Shaping a nanobody against an HPt domain

The nanobody covers a helical face of an HPt domain-containing protein from Candidatus Roizmanbacteria, along with the loop at the protein's C-terminal end. This surface mixes nonpolar patches with basic and acidic side chains.

Target sequence: MPVDLNEYKQLYLETASDKLSEMTDLLSAVEQRHDPKAQADFHRLAHSIKSQSLVMGYYQLGLAGKILEALFRAVQKDQIKLDTNIFEIIKKTLNAMNQSLISIQSQQGELNLSHEIQSLEEHTKIRLLDP

Starting nanobody: DVQLVESGGGLVQPGGSLRLSCAYSGSIRSIIDMDWYRQAPGKERELVAGIDLLVGSPADSTNYADSVKGRFTISRDSAKNTVYLQMNSLKPEDTAVYYCNALTVRDYQASLYWGQGTQVTVSS

In silico complex, binder last:
């Protein structure tokens, strides 16, 4: 790879990893306290992961970010309530996204996140297809 | 496949307005998100505004980069299969090629389609 592209990739990986770590902490705050600031910060970070992943060509990571963004926007508007099952699914999704970053760093490309995305769709009101 | 065609770019004075259009066609039922990005010379492509098409969330939910909030408005006319970016109070810093994109999903797999871009130039 050209050196310039490698610099963008490394910066992306570092910042995305930091965002996922912060989102994991924020998720705990949302679960324990229903903290509105933690909800807003999680939404902002999911939005950032979506947009930066799409620019880098990591479309599965971008889609995961998009679904998490949409979910937390709905939570902020009191349109969706998170239960224990949904919290576990979000935790698994964040873990899978982090594994995808590790795979990218190992030059094996992003992972397929379709199972995690499907699980989010099945357990929330967020739907990917328009009937 | 999804096809995207941008239009409406041009040369405008600072403080002026432009409206960009993005006409979309093809497998449009798979589109879950449409965004405007921009890229100035020597800079990374950056998100400007987006519109959320996911079922089960508020219809036509929008978001904006901080640098354009209050000046730009994204909207959709689903009857015309067109997304718009109304750009008011334009600044020289808004000079860039503007790209429309569509995020699509099939079997929980994402694809991203880009238009060819339209140039916006804000000159003093």
């Amino acid at each position: 790879m050209p050196v310039d592209l490698n610099e963008y990739k490394q910066l992306y990986l570092e910042t995305a990893s930091d965002k996922l770590s912060e989102m994991t902490d924020l998720l705990s705050a949302v679960e324990q306290r229903h903290d509105p600031k933690a909800q807003a910060d999680f939404h902002r970070l999911a939005h950032s992961i979506k947009s930066q992943s799409l620019v880098m060509g990591y479309y599965q990571l971008g889609l995961a970010g998009k679904i998490l963004e949409a979910l937390f926007r709905a939570v902020q508007k009191d349109q969706i309530k998170l239960d224990t099952n949904i919290f576990e699914i979000i935790k698994k999704t964040l873990n899978a996204m982090n594994q995808s970053l590790i795979s990218i760093q190992s030059q094996q490309g992003e992972l397929n996140l379709s199972h995690e995305i499907q699980s989010l769709e099945e357990h929330t009101k967020i739907r990917l297809l328009d009937p | 496949d999804v096809q995207l065609v941008e239009s409406g770019g041009g040369l405008v004075q600072p403080g002026g307005s432009l409206r960009l259009s993005c006409a979309y066609s093809g497998s449009i039922r798979s589109i879950i998100d449409m965004d405007w990005y921009r890229q100035a010379p020597g800079k990374e492509r950056e998100l400007v505004a987006g519109i959320d098409l996911l079922v089960g969330s508020p219809a036509d939910s929008t978001n904006y980069a901080d640098s354009v909030k209050g000046r730009f408005t994204i909207s959709r006319d689903s009857a015309k299969n067109t997304v718009y970016l109304q750009m008011n109070s334009l600044k020289p810093e808004d000079t860039a090629v503007y790209y429309c994109n569509a995020l699509t999903v099939r079997d929980y797999q994402a694809s991203l389609y880009w238009g060819q871009g339209t140039q916006v130039t804000v000159s003093s």

Numbering runs sequentially along each chain, without an antibody scheme. At the outset, binder D33, D35 and D52 pair with the target lysines K50 and K66. CDR2 reaches the terminal loop, while CDR3 and part of the framework lie against the helices.

The structures are models, and every verdict on binding is predicted from the modeled interface, not measured. Each design makes swaps in the template, the best nanobody so far, and is compared with it.

We begin with V to G at position 55, in CDR2, which is predicted to impair binding. The valine rests against target R127, D130 and P131 and shares a backbone hydrogen bond with R127. Glycine holds no lasting contact, and the salt bridge from binder D35 to target K50 also disappears. Losing the side chain probably leaves CDR2 too loose to settle here.

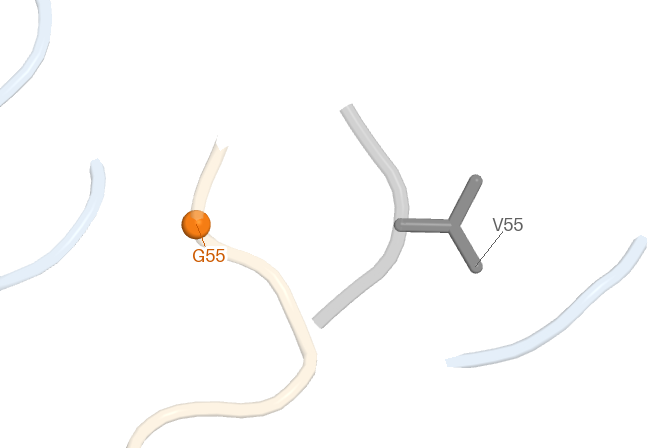
V to G at position 55, with the old binder laid onto the new pose, old in gray and new in orange; target residues, blue in close-ups, are too distant to appear. Each close-up shows one of several predicted models, with close polar atoms joined by dashes; the text counts only contacts that most of the models share.

Combining V to L at position 55 with G to E at position 56 ranks worse. The leucine meets target R73 instead of the terminal loop. Binder G56 only grazed target K125 and I126, and the glutamate finds no stable partner. The lost hold on the loop is a plausible cost, though neither swap can be blamed alone.

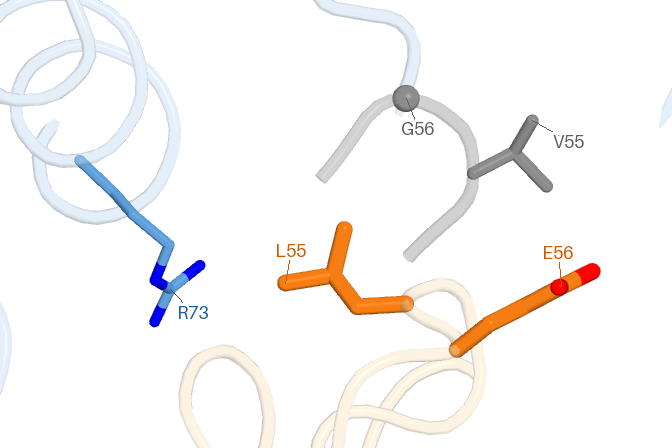
V to L at position 55 and G to E at position 56 near target R73, with the old binder laid onto the new pose.

In CDR3, Q to D at position 109 is computed to be unfavorable. The glutamine brushes target Q60, N112 and S114, the shorter aspartate only Q60. Such faint contacts explain little. The effect may be indirect, since the backbone hydrogen bond to target Q60 moves from binder A110 to Y108.

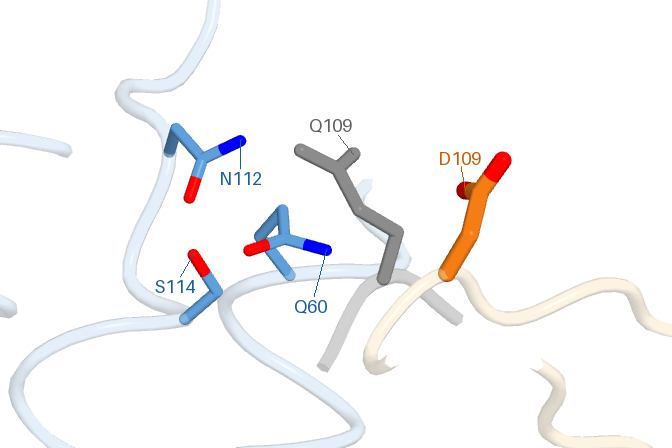
Q to D at position 109, with target Q60, N112 and S114.

A design with I to M at position 32, in CDR1, ranks worse. Both side chains lean on target L128, so that contact does not explain the result. Elsewhere, binder D35 loses its salt bridge to target K50, and binder A110 its hydrogen bond to target Q60. Flexible methionine may support the interface less well than branched isoleucine.

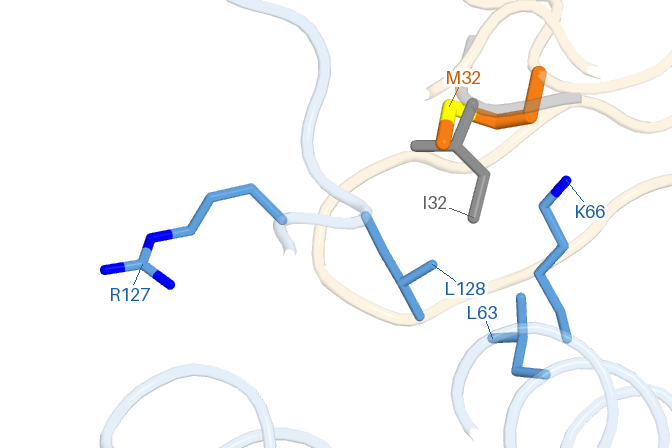
I to M at position 32, with target L63, K66, R127 and L128.

Together, D to L at position 52 and Y to T at position 108 are predicted to impair binding greatly. In the template, D52 of CDR2 forms a salt bridge with target K66, and Y108 of CDR3 lies against target S114, Q118, E121 and L128. This design cannot be placed reliably on the target, so its contacts are unknown. Removing the charge, the ring or both could be responsible.

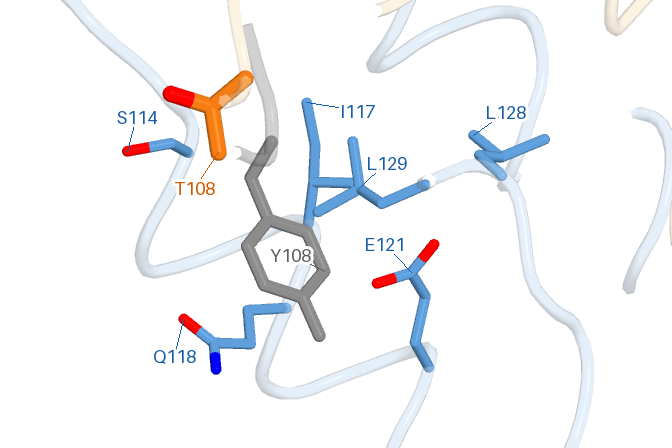
Y to T at position 108, with target S114, I117, Q118, E121, L128 and L129.

On its own, Y to F at position 108 ranks far worse. Phenylalanine still sits against the helix, at target I117, Q118 and E121, but it lacks the hydroxyl to hydrogen-bond with E121 and loses touch with target S114 and L128. The hydroxyl probably both engages the carboxylate and positions the ring.

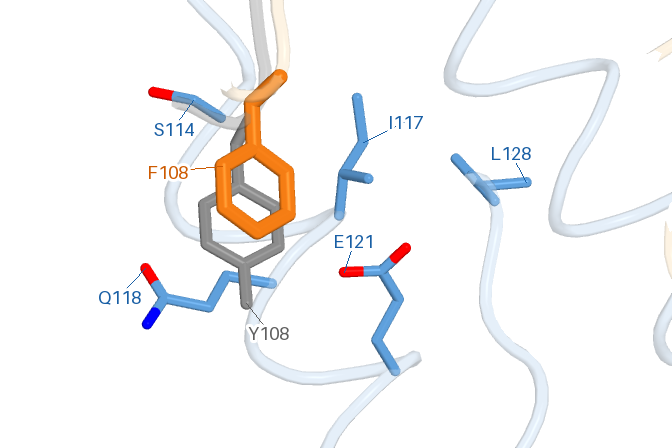
Y to F at position 108, with target S114, I117, Q118, E121 and L128.

Swapping A to V at position 110 is computed to be unfavorable. Either CDR3 residue contacts target Y59 and L63, but valine gives up the backbone hydrogen bond to target Q60. The nanobody also shifts, separating its D35 from target K50. This suggests there is little room for a branched side chain.

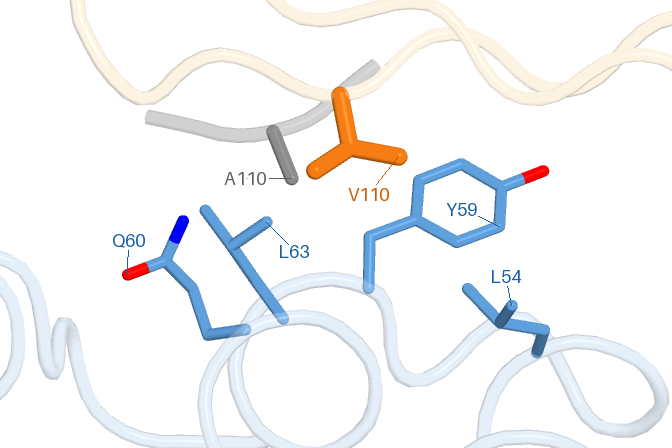
A to V at position 110, with target L54, Y59, Q60 and L63.

The CDR1 pair I to L at position 32 and D to N at position 35 ranks far worse. Residue 32 moves from target L128 to L129. Neutral asparagine cannot keep the salt bridge to target K50 and makes no persistent contact. Lost charge pairing is a reasonable explanation, but the leucine may contribute too.

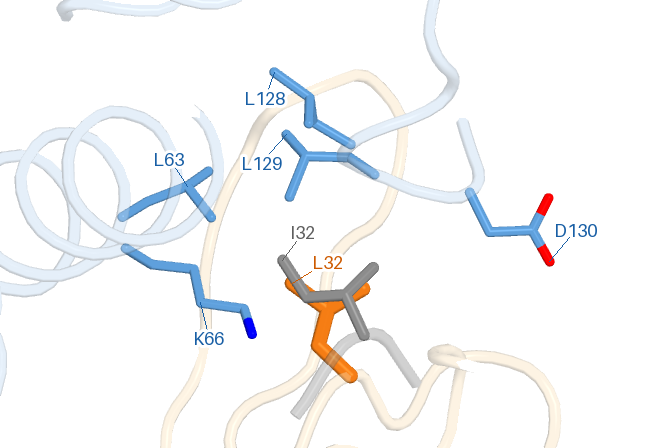
I to L at position 32, with target L63, K66, L128, L129 and D130.

Back in CDR2, V to R at position 55 is predicted to improve binding, and this design becomes the template. Arginine keeps the valine's packing and backbone hydrogen bond with target R127. It no longer rests on target P131, but it forms a salt bridge with target D130. The likely benefit is a complementary charge added with the backbone pairing intact.

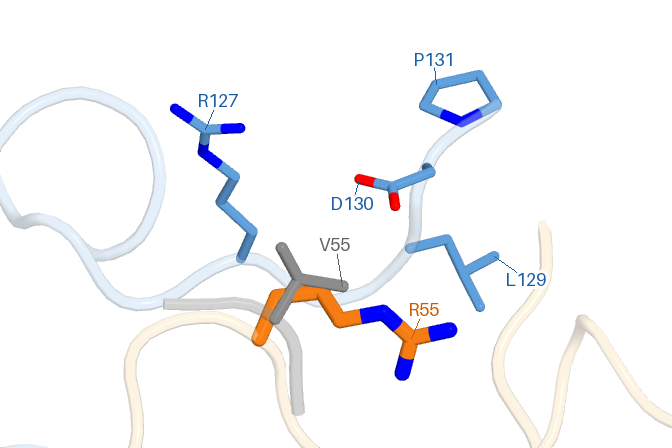
V to R at position 55, with target R127, L129, D130 and P131.

Adding S to I at position 30 and G to D at position 56 is computed to be unfavorable. Residue 30, in CDR1, only skims target L129 in either form, and residue 56 stays at the fringe of the terminal loop. Binder R55, however, loses its packing and backbone hydrogen bond with target R127. The aspartate may disturb its neighbor, though the swaps are not tested separately.

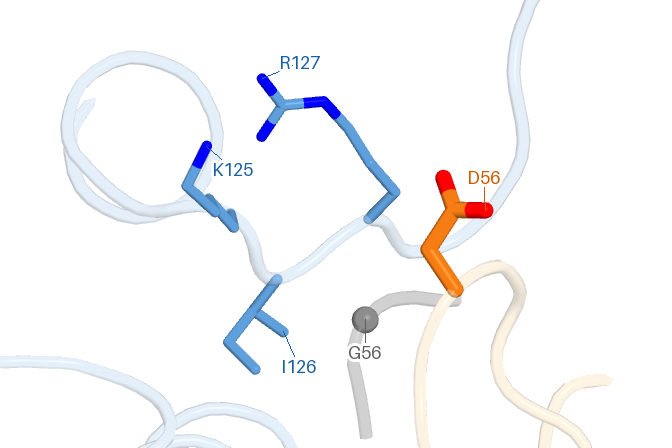
G to D at position 56, with target K125, I126 and R127.

With L to A at position 112, in CDR3, the design ranks far better and takes over as the template. Leucine touches target L54 and Y59, whereas alanine touches only Y59. Binder S61 leaves target R73, and framework residue W114 now packs against target V55. The smaller side chain may let this part of the nanobody seat more comfortably on the helix.

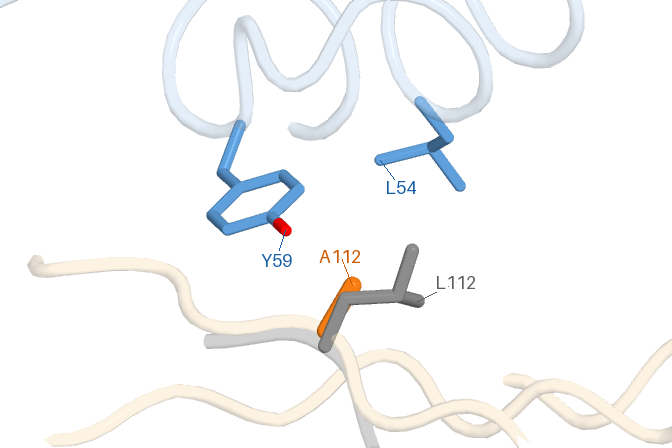
L to A at position 112, with target L54 and Y59.

At the same site, A to N at position 112 is predicted to impair binding sharply. Asparagine keeps target Y59 and reaches target L54 again, while binder V105 moves from target L63 to L128. As with leucine, extra bulk appears unwelcome, and placing a polar amide against this largely nonpolar patch may add to the cost.

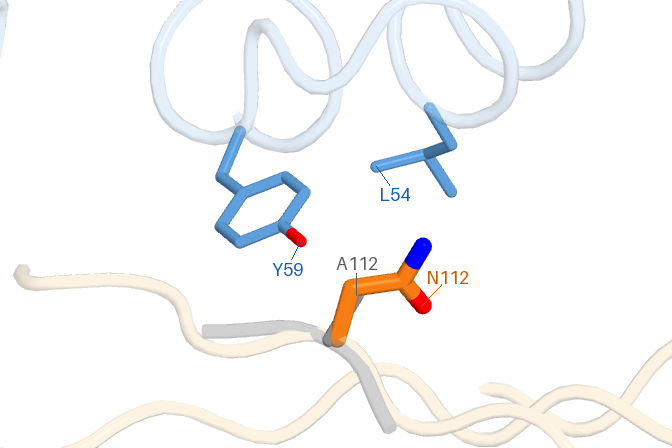
A to N at position 112, with target L54 and Y59.

Making R to P at position 55 along with G to S at position 56 is computed to be favorable, and both swaps enter the template. The arginine's salt bridge and backbone hydrogen bond are gone, but proline lies against target L128, L129 and D130. Where glycine hardly reached the loop, serine contacts target I126 and R127 and hydrogen-bonds to the R127 backbone. Proline may stiffen CDR2 while serine supplies the polar link, but the credit belongs to the pair.

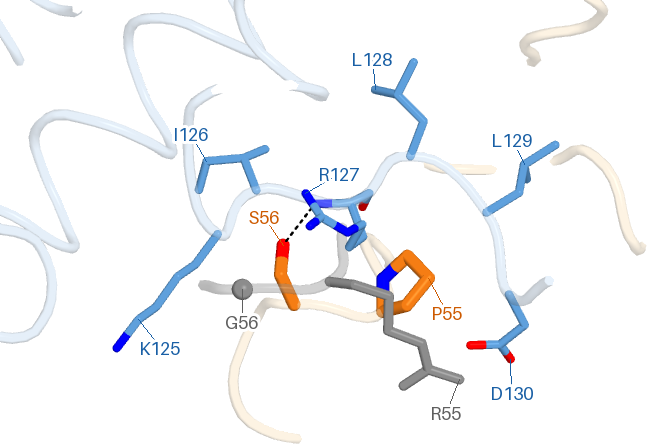
R to P at position 55 and G to S at position 56, with target K125 through D130.

Next door, L to H at position 54 ranks worse. The leucine spans target K66 and L128. Histidine leaves K66, contacts target R127 and L128, and hydrogen-bonds to the backbone of target L129. Meanwhile binder P55 loses target L128, and binder S56 loses target I126. The new hydrogen bond apparently does not repay the disturbed packing.

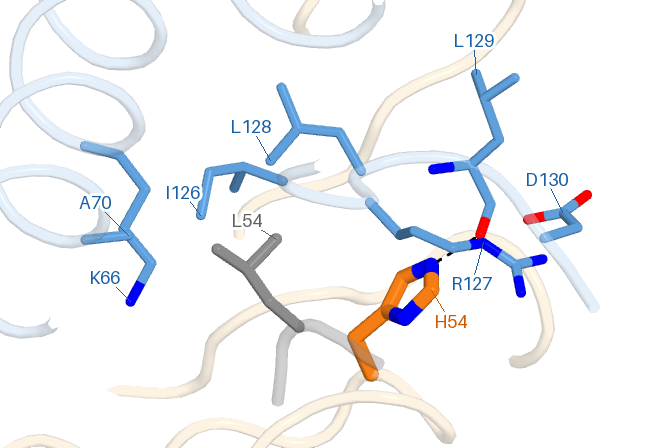
L to H at position 54, with target K66, A70 and I126 through D130.

A design carrying S to Y at position 57 and L to V at position 103 ranks about the same, so the template stays. In CDR2, tyrosine lies on target A70 and R73, where serine scarcely reached R73. In CDR3, valine keeps the leucine's contact with target L54 but not K66. Binder S56 loses its hydrogen bond, and binder D52 approaches the like-charged target E69. Gains and losses may cancel.

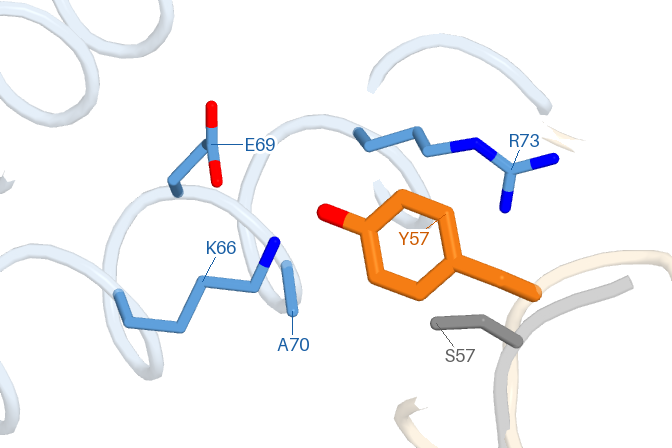
S to Y at position 57, with target K66, E69, A70 and R73.

The swap S to L at position 111 is computed to be roughly neutral and is not carried forward. Both CDR3 residues make only glancing contact with target Y59, so the added nonpolar surface probably has little to bury itself against.

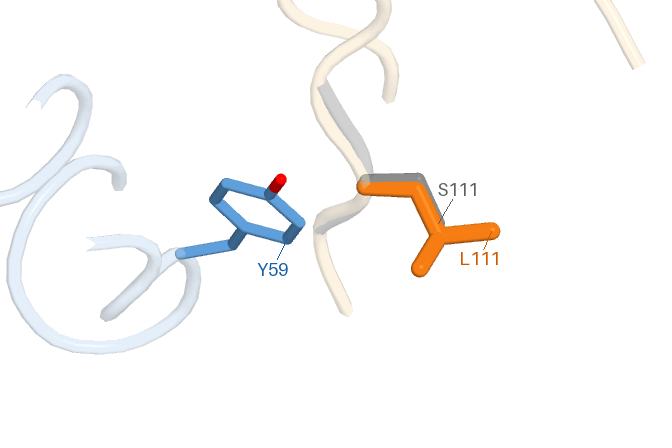
S to L at position 111, with target Y59.

The best design overall carries V to P at position 55, G to S at position 56 and L to A at position 112. It ranks far better than the starting nanobody, and its interface is predicted with confidence.

Final nanobody: DVQLVESGGGLVQPGGSLRLSCAYSGSIRSIIDMDWYRQAPGKERELVAGIDLLPSSPADSTNYADSVKGRFTISRDSAKNTVYLQMNSLKPEDTAVYYCNALTVRDYQASAYWGQGTQVTVSS

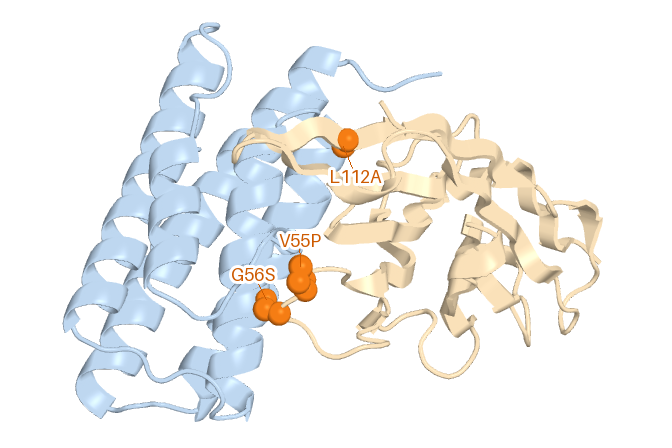
The whole final complex, with the target in pale blue, the binder in pale orange and the side chains that differ from the start as orange spheres.

For this target, the predictions favor a binder that meets the basic patch of K50, K66 and R73 with acidic side chains, here aspartates at 33, 35 and 52. In CDR3 they favor tyrosine at 108, with its hydroxyl available to target E121, and small alanines at 110 and 112 beside target Y59. Along the terminal loop, they favor leucine at binder position 54, followed by residues that both pack against the loop and hydrogen-bond to the backbone of target R127. Arginine at 55 serves, and proline at 55 with serine at 56 ranks better still. Isoleucine remains the preferred residue at 32.

The predictions argue against extra bulk at binder positions 110 and 112, losing the hydroxyl at 108, glycine at 55, histidine at 54 and aspartate at 109. Acidic residues at 56 and loss of the charge at 35 or 52 also look unfavorable, although that evidence comes only from paired swaps.